Antibody Fv variants against ribosomal protein bS6

The target is bS6, a protein of the small ribosomal subunit, from Chloroflexota. Its site comprises a stretch of β-sheet, where hydrophobic and charged side chains mingle, and an adjoining loop.

Target sequence: MNGANERQYELVYILRPQLDEAGINSFDARLCEAITAQGGHDIATELWGKRTLAYPINRQYEGYYILHRFQMPPTGTEEVERLLRYSEDVMRFLLMRRDE

Starting Fv: VH: QVQLVQSGAEVKKPGASVKVSCKASGYISTNLVIHWVRQAPGQGLEWVGWIDIYEDKQFYAQKFRGRVTMTRDTSISTAYMELSRLRSDDTAVYYCARINDDLDNSNLEYWGRGTLVTVSS VL: QAVLTQPPSVSGAPGQRVTISCTGSSSENGYFEDVHWYQQLPGTAPKLLIYGDNKRASGVPDRFSGSKSGTSASLAITGLQAEDEADYYCQSLDLSANLIVFGGGTQLTVL

Co-folded model of the target and the binder:
Amino acid sequence: MNGANERQYELVYILRPQLDEAGINSFDARLCEAITAQGGHDIATELWGKRTLAYPINRQYEGYYILHRFQMPPTGTEEVERLLRYSEDVMRFLLMRRDE
Amino acid sequence: QVQLVQSGAEVKKPGASVKVSCKASGYISTNLVIHWVRQAPGQGLEWVGWIDIYEDKQFYAQKFRGRVTMTRDTSISTAYMELSRLRSDDTAVYYCARINDDLDNSNLEYWGRGTLVTVSS
Amino acid sequence: QAVLTQPPSVSGAPGQRVTISCTGSSSENGYFEDVHWYQQLPGTAPKLLIYGDNKRASGVPDRFSGSKSGTSASLAITGLQAEDEADYYCQSLDLSANLIVFGGGTQLTVL
Repeated sequence: MNGANERQYELVYILRPQLDEAGINSFDARLCEAITAQGGHDIATELWGKRTLAYPINRQYEGYYILHRFQMPPTGTEEVERLLRYSEDVMRFLLMRRDE
Repeated sequence: QVQLVQSGAEVKKPGASVKVSCKASGYISTNLVIHWVRQAPGQGLEWVGWIDIYEDKQFYAQKFRGRVTMTRDTSISTAYMELSRLRSDDTAVYYCARINDDLDNSNLEYWGRGTLVTVSS
Repeated sequence: QAVLTQPPSVSGAPGQRVTISCTGSSSENGYFEDVHWYQQLPGTAPKLLIYGDNKRASGVPDRFSGSKSGTSASLAITGLQAEDEADYYCQSLDLSANLIVFGGGTQLTVL
């Protein structure tokens, strides 16, 4: 069951700047659980910290940047993107497939 | 609806400064962020940075930090870009442009006509 | 720094189809968002053609189309016309560098 049709993904996402460390960690834990629920595994995380945006989003000039690298069946991408799209804490995200 | 009107052409000597203006007109229902993009003769487009006219916040591309200053006058909805210590390779058309906020991405839908800045001795 | 690479020039005869590619230089250094395309006629400001990889800007004929697969985007022009002779630029946002990045531009010649 595992491993068939799995792909390599990278996800960059940006959280609103008002979140404190606990809020960031709480959201990221929920996101990683959602990835796992879609068959995702081997999640490697890089915290890029607070950065100035190349253009303001909803009058926000900064955001907290997080990168995940993981393997997951491509059938899971829709649900992961839906969670990110509908979260009020997520300003922007980019989910990329890296094994193409 | 949105129009960006830029100041006229400038001729400068090396070492001088130039200040280009970009007046926004038309109804704008959100913040007003003006991007600056330049184009040297026969060359491609190069992003310089942005200024938010109402919040007076700026972001400059690394290449221009230390030489560019962006300011504004909120009473006339005008952004300014000043480039100092001019060199001959600063000769370019300087465009102002604006992202279409309704499309929620980084596309630059609205452009000024450009301001030619010529730096020659 | 990550770059967007375009061919320096392409050409086609009237009525033909041409494509212009836009490729991110490195996945390790670039996290490029949606690709946008601009037409620049001689002596004029750039004009938005395609945004969000594949959506046409208002007033743009449907013979212009965009697509993206992986790190490579493409602008296609069908039914090529003399007035399509222009420079074409792709543009994206590099999320990792927080930079708006333009491709080097492609000069389209209509034979």

All structures and changes in binding described here are predicted, not measured. Numbering runs sequentially along each chain, and each variant is built on and compared with the incumbent, the best design so far.

1. Light-chain p.Ser96His + p.Leu99Ala alters CDR-L3, where Ser96 lies against target Trp48 and hydrogen-bonds through its backbone to target Arg51, while Leu99 grazes target Ala54. The variant ranks higher and becomes the incumbent. Both new residues keep the old contacts, and light-chain Leu93 now reaches target Ala54. Histidine may cover the tryptophan better, or alanine may relieve crowding, but the two effects cannot be separated.

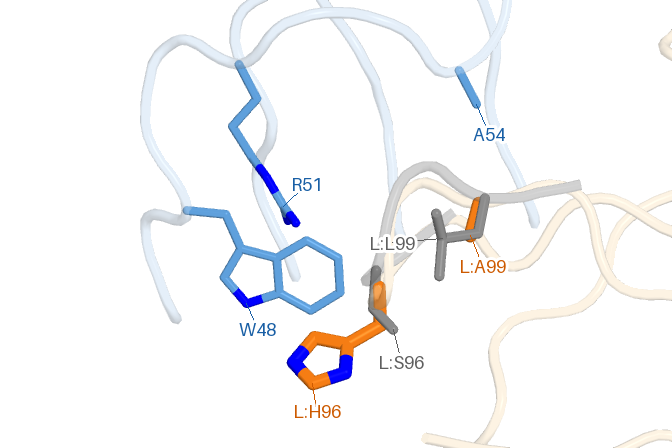
Light-chain p.Ser96His + p.Leu99Ala, with old side chains in gray, new ones in orange, and target Trp48, Arg51 and Ala54 in blue. Each close-up shows one of several predicted models, with close polar atoms joined by dashes; the text follows the consensus of the predictions, so the two can differ.

2. Light-chain p.His96Phe replaces the histidine now resting on target Trp48 and bonded through its backbone to target Arg51. It ranks lower, so His96 stays. Phenylalanine makes the same contacts, which leaves the drop unexplained, although a smaller, polar ring may be more comfortable beside an arginine.

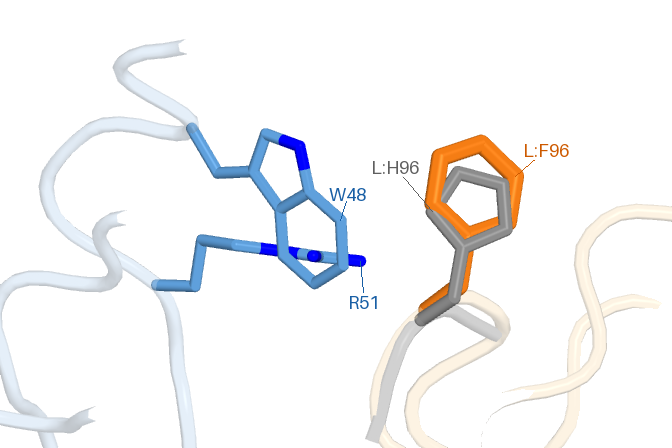
Light-chain p.His96Phe beside target Trp48 and Arg51.

3. In CDR-H1, heavy-chain p.Thr30Trp changes a residue that hydrogen-bonds to target Arg59. The ranking hardly moves, and Thr30 is kept. Tryptophan lies against the arginine instead of bonding to it, apparently an even trade.

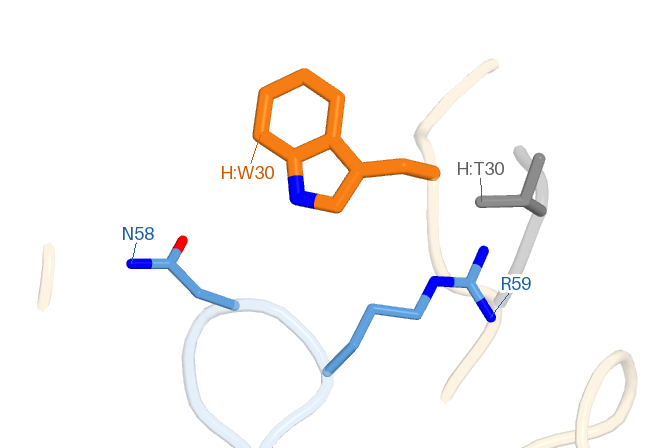
Heavy-chain p.Thr30Trp with target Asn58 and Arg59.

4. Light-chain p.Gly30Arg + p.Tyr31Arg changes neighbours in CDR-L1. Gly30 skims target Met96, while Tyr31 hydrogen-bonds to target Glu10 and nestles among target Glu10, Val12, Trp48, Leu67 and Met96. This variant ranks far lower and is set aside. Arg31 retains only target Met96, Arg30 brushes target Leu94 and Met96, and contacts shift as far away as heavy-chain Trp50. Removing a ring from this largely hydrophobic patch is the likely cause, though losing glycine's backbone freedom could contribute.

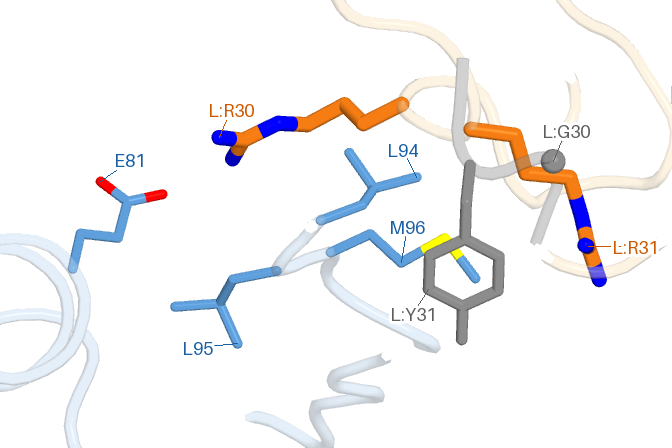
Light-chain p.Gly30Arg + p.Tyr31Arg near target Glu81, Leu94, Leu95 and Met96, with the old binder superposed on the new pose.

5. Heavy-chain p.Asp52Ala shortens a CDR-H2 residue that both touches and hydrogen-bonds to target Tyr61. The result ranks higher, and Ala52 is carried forward. Alanine keeps the packing without the bond. Heavy-chain His35 gains contact with target Tyr55 as heavy-chain Trp50 loses it, and light-chain Asn98 lets go of target Ala54 and Tyr65. Perhaps the hydrogen bond does not repay the cost of stripping water from a carboxylate beside an aromatic ring.

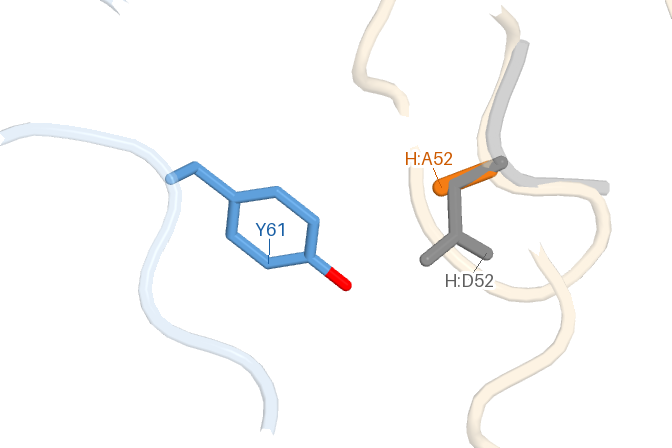
Heavy-chain p.Asp52Ala next to target Tyr61.

6. Heavy-chain p.Asn105Tyr falls in CDR-H3, where the asparagine makes only glancing contact with target Tyr55 and Arg92. Ranking higher, this variant takes over as incumbent. Tyr105 hydrogen-bonds to target Tyr55 through its own backbone, so the ring may act indirectly, by influencing how the CDR sits.

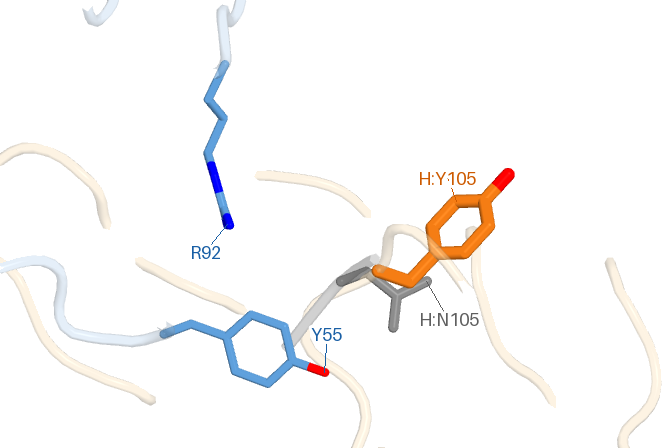
Heavy-chain p.Asn105Tyr with target Tyr55 and Arg92.

7. Heavy-chain p.Trp50Gln replaces a CDR-H2 residue that lies against target Thr52, Ala54, Pro56 and Tyr61 and hydrogen-bonds to the backbone of target Leu53 and Ala54. It ranks far lower, and the incumbent stands. Glutamine scarcely reaches target Leu53 and Ala54, and heavy-chain Thr30 loses a backbone hydrogen bond to target Arg59. An amide can donate a hydrogen bond, but probably cannot replace the broad, rigid indole along this loop.

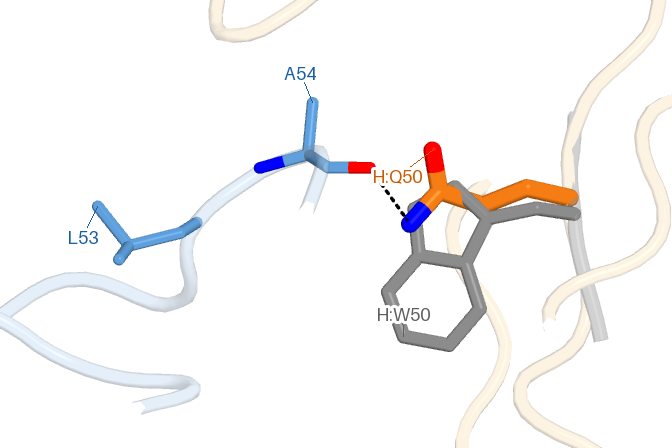
Heavy-chain p.Trp50Gln near target Leu53 and Ala54, with the old binder superposed on the new pose.

8. Heavy-chain p.Leu108Ile moves the branch point of a CDR-H3 side chain that just brushes target Tyr55. The two designs rank about level, so Leu108 remains. Isoleucine has no steady target contact, while heavy-chain Phe59 picks up target Leu53. The position seems too peripheral for so conservative a mutation to matter.

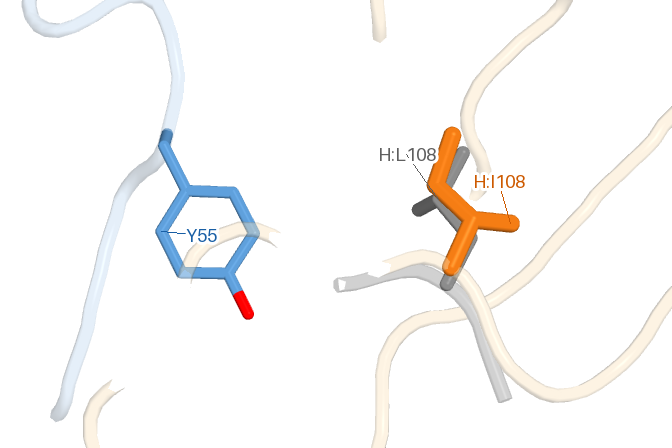
Heavy-chain p.Leu108Ile and target Tyr55.

9. Heavy-chain p.His35Tyr + p.Ser106Met enlarges residues in CDR-H1 and CDR-H3 that both sit against target Tyr55. The pair ranks lower and is not kept. Both replacements still touch that tyrosine, and some packing is gained elsewhere. However, heavy-chain Trp50 loses target Ala54, light-chain Tyr31 loses target Trp48, and light-chain Gly30 gives up its backbone bond to target Arg98. Extra bulk at either position may nudge the Fv out of register.

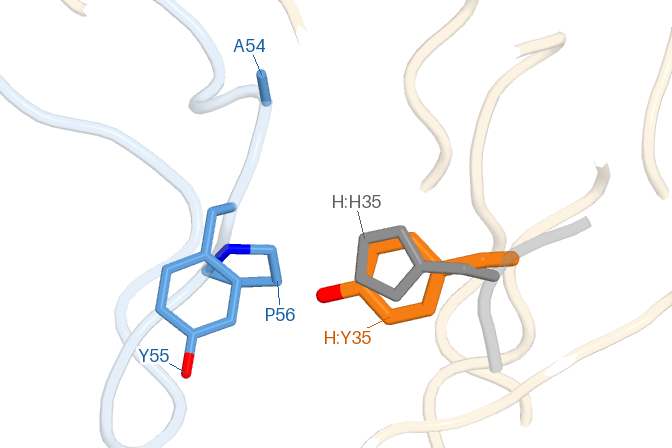
Heavy-chain p.His35Tyr beside target Ala54, Tyr55 and Pro56.

10. Heavy-chain p.Asn31Tyr changes a CDR-H1 residue that contacts target Asn58 and Arg59 and hydrogen-bonds to the latter's backbone. The ranking is essentially unchanged, and Asn31 stays. Tyrosine leans on target Arg59 and Tyr61, and heavy-chain Glu55 gains a hydrogen bond to target Tyr61. These gains appear to offset what the asparagine supplies.

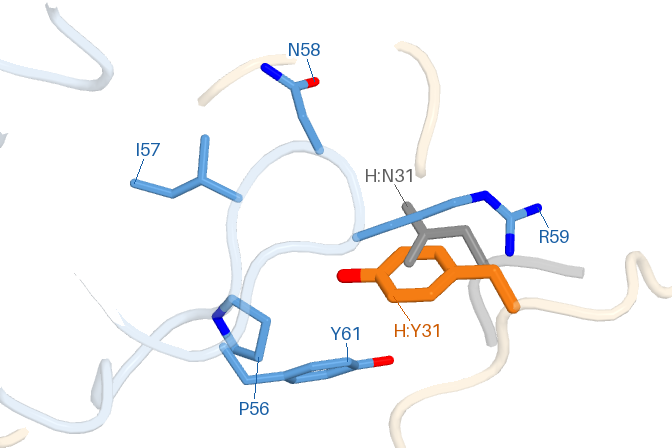
Heavy-chain p.Asn31Tyr with target Asn58, Arg59 and Tyr61.

11. Heavy-chain p.Phe59Tyr adds a hydroxyl to the CDR-H2 ring that covers target Thr52 and Ala54. It ranks alongside the incumbent, which keeps Phe59. The new ring covers the same residues, while light-chain Asn98 regains its bond to target Tyr65 and light-chain Leu93 slips off target Tyr55. The shared ring presumably does the work here.

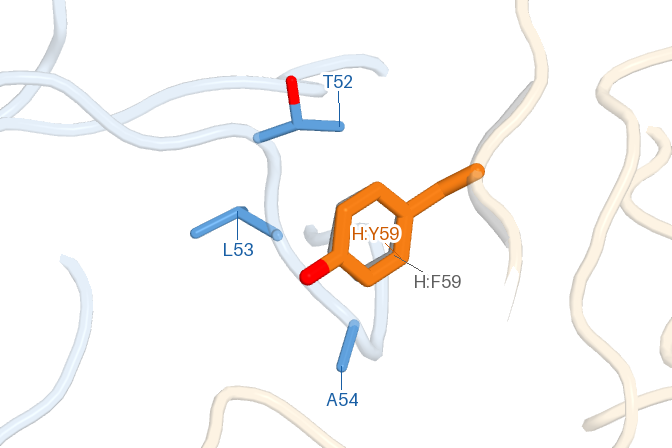
Heavy-chain p.Phe59Tyr against target Thr52, Leu53 and Ala54.

12. Light-chain p.Leu93Val trims a CDR-L3 side chain in contact with target Tyr55. This variant ranks higher and is the new incumbent. Valine still touches the tyrosine, and light-chain Glu33 now packs against it and hydrogen-bonds to it, giving up its packing with target Arg92. Heavy-chain Tyr105 loses its backbone bond to target Tyr55, and heavy-chain Trp50 its packing with target Ala54. The shorter side chain plausibly makes room for the glutamate and the target ring to meet.

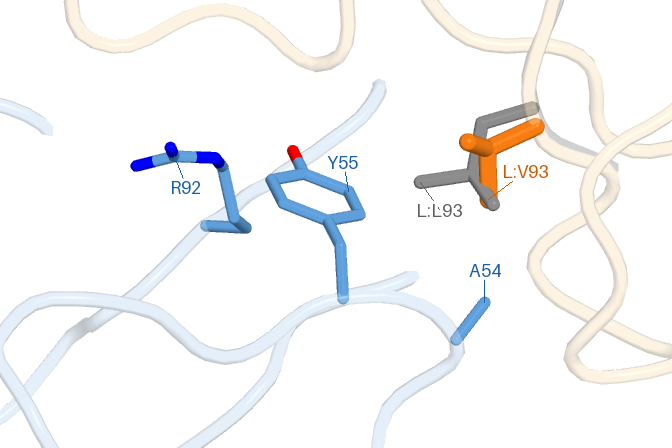
Light-chain p.Leu93Val with target Ala54, Tyr55 and Arg92.

13. Heavy-chain p.Ser106Leu + light-chain p.Leu95Tyr involves both parts of the site: the serine adjoins target Tyr55, and the CDR-L3 leucine rests on target Val12 and Leu94 in the sheet. The combination ranks far lower and is dropped. Those contacts persist, and light-chain Tyr95 adds a backbone bond to target Arg51. Yet light-chain Asn98 loses its bond to that arginine, and neither heavy-chain His35 nor light-chain Glu33 still packs against target Tyr55. Crowding seems likely, though either mutation could be responsible.

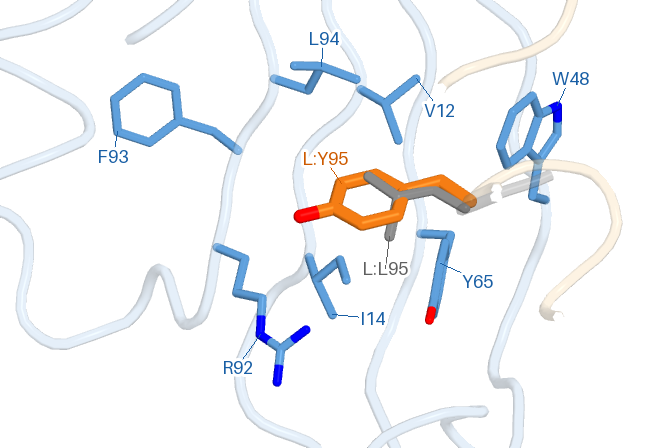
Light-chain p.Leu95Tyr among target Val12, Ile14, Trp48, Tyr65 and Leu94.

14. Heavy-chain p.Trp50Met puts a flexible hydrophobic side chain in place of the indole, which now touches target Thr52, Pro56 and Tyr61 and bonds to the backbone of target Leu53 and Ala54. The variant ranks far lower, leaving Trp50 in place. Methionine holds only target Tyr61, and other contacts lapse, including the salt bridge from heavy-chain Lys57 to target Glu62. Taken with the glutamine variant, this suggests that the loop needs the indole's shape and hydrogen-bond donor together.

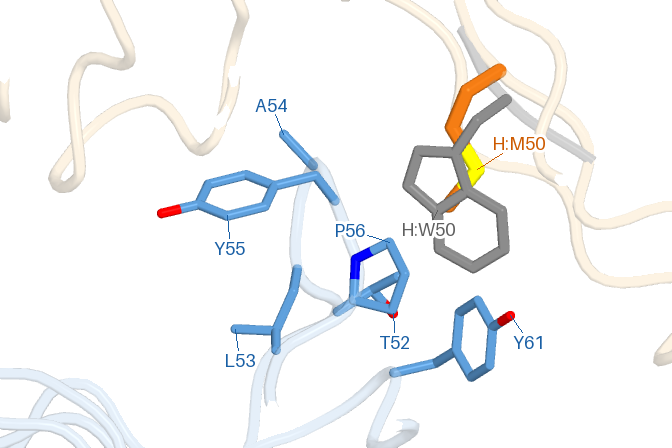
Heavy-chain p.Trp50Met along target Thr52 to Pro56 and Tyr61.

15. Heavy-chain p.Ser106Ile + light-chain p.Ile100Tyr changes the serine against target Tyr55 and a CDR-L3 isoleucine that grazes target Ala54. Together they rank far lower, and neither is retained. Both new side chains meet target Tyr55, while heavy-chain His35, Trp47 and Trp50 lose target Tyr55, Ala54 and Thr52, respectively. The space around the target tyrosine is probably overfilled, though each mutation's share is unknown.

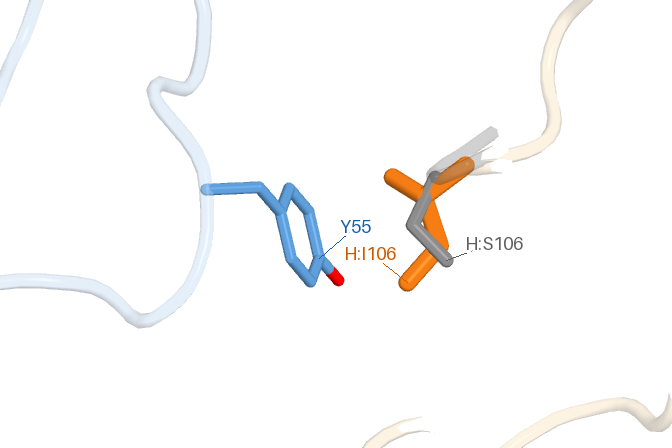
Heavy-chain p.Ser106Ile beside target Tyr55.

16. Heavy-chain p.Glu109His removes a negative charge from a CDR-H3 position with no lasting target contact. There is no appreciable change in rank, and Glu109 stays. Histidine also fails to engage the target, which presumably explains the indifference.

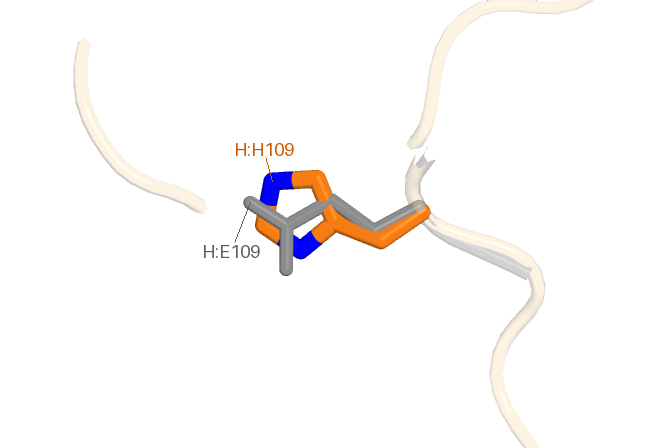
Heavy-chain p.Glu109His, with no target residue close enough to draw.

The best design overall is variant 12, which ranks far higher than the start and has a confidently predicted interface. It carries heavy-chain p.Asp52Ala + p.Asn105Tyr and light-chain p.Leu93Val + p.Ser96His + p.Leu99Ala.

Final Fv: VH: QVQLVQSGAEVKKPGASVKVSCKASGYISTNLVIHWVRQAPGQGLEWVGWIAIYEDKQFYAQKFRGRVTMTRDTSISTAYMELSRLRSDDTAVYYCARINDDLDYSNLEYWGRGTLVTVSS VL: QAVLTQPPSVSGAPGQRVTISCTGSSSENGYFEDVHWYQQLPGTAPKLLIYGDNKRASGVPDRFSGSKSGTSASLAITGLQAEDEADYYCQSVDLHANAIVFGGGTQLTVL

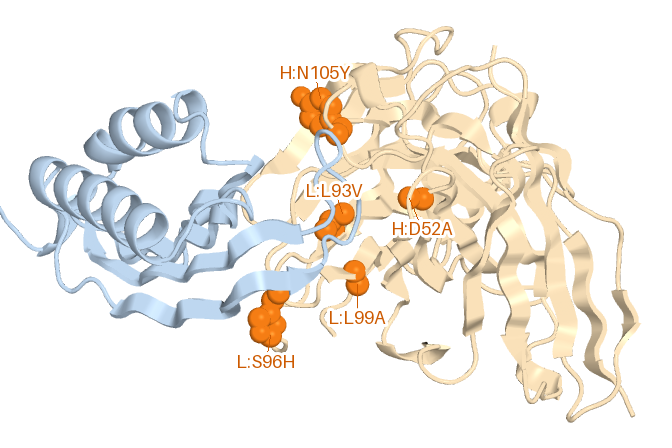
The whole final complex, with the target in pale blue, the binder in pale orange and side chains that differ from the start as orange spheres.

For this target, the predictions favor an aromatic anchor on each part of the site. On the loop it is heavy-chain Trp50, which combines broad packing with hydrogen bonding to the target backbone, and neither glutamine nor methionine substitutes. On the sheet it appears to be light-chain Tyr31, with its ring in a hydrophobic patch and a hydrogen bond to target Glu10, although it is mutated only alongside its neighbour. Nearby, light-chain Leu95 covers target Val12 and Leu94, and histidine is preferred to phenylalanine at light-chain position 96.

Around the target's loop tyrosines, the predictions favor compact side chains: alanine over aspartate at heavy-chain position 52, facing target Tyr61, and valine over leucine at light-chain position 93, facing target Tyr55. Heavy-chain Ser106 is probably best left small, since every variant enlarging it ranks lower, though each includes a second mutation. Tyrosine is favored over asparagine at heavy-chain position 105, for reasons the final contacts do not reveal.

The mutations tried at heavy-chain positions 30, 31, 59, 108 and 109 make little difference to predicted binding. The changes to avoid are removing either aromatic anchor and adding bulk that presses directly on target Tyr55, where a larger residue can keep its own contact while others are lost.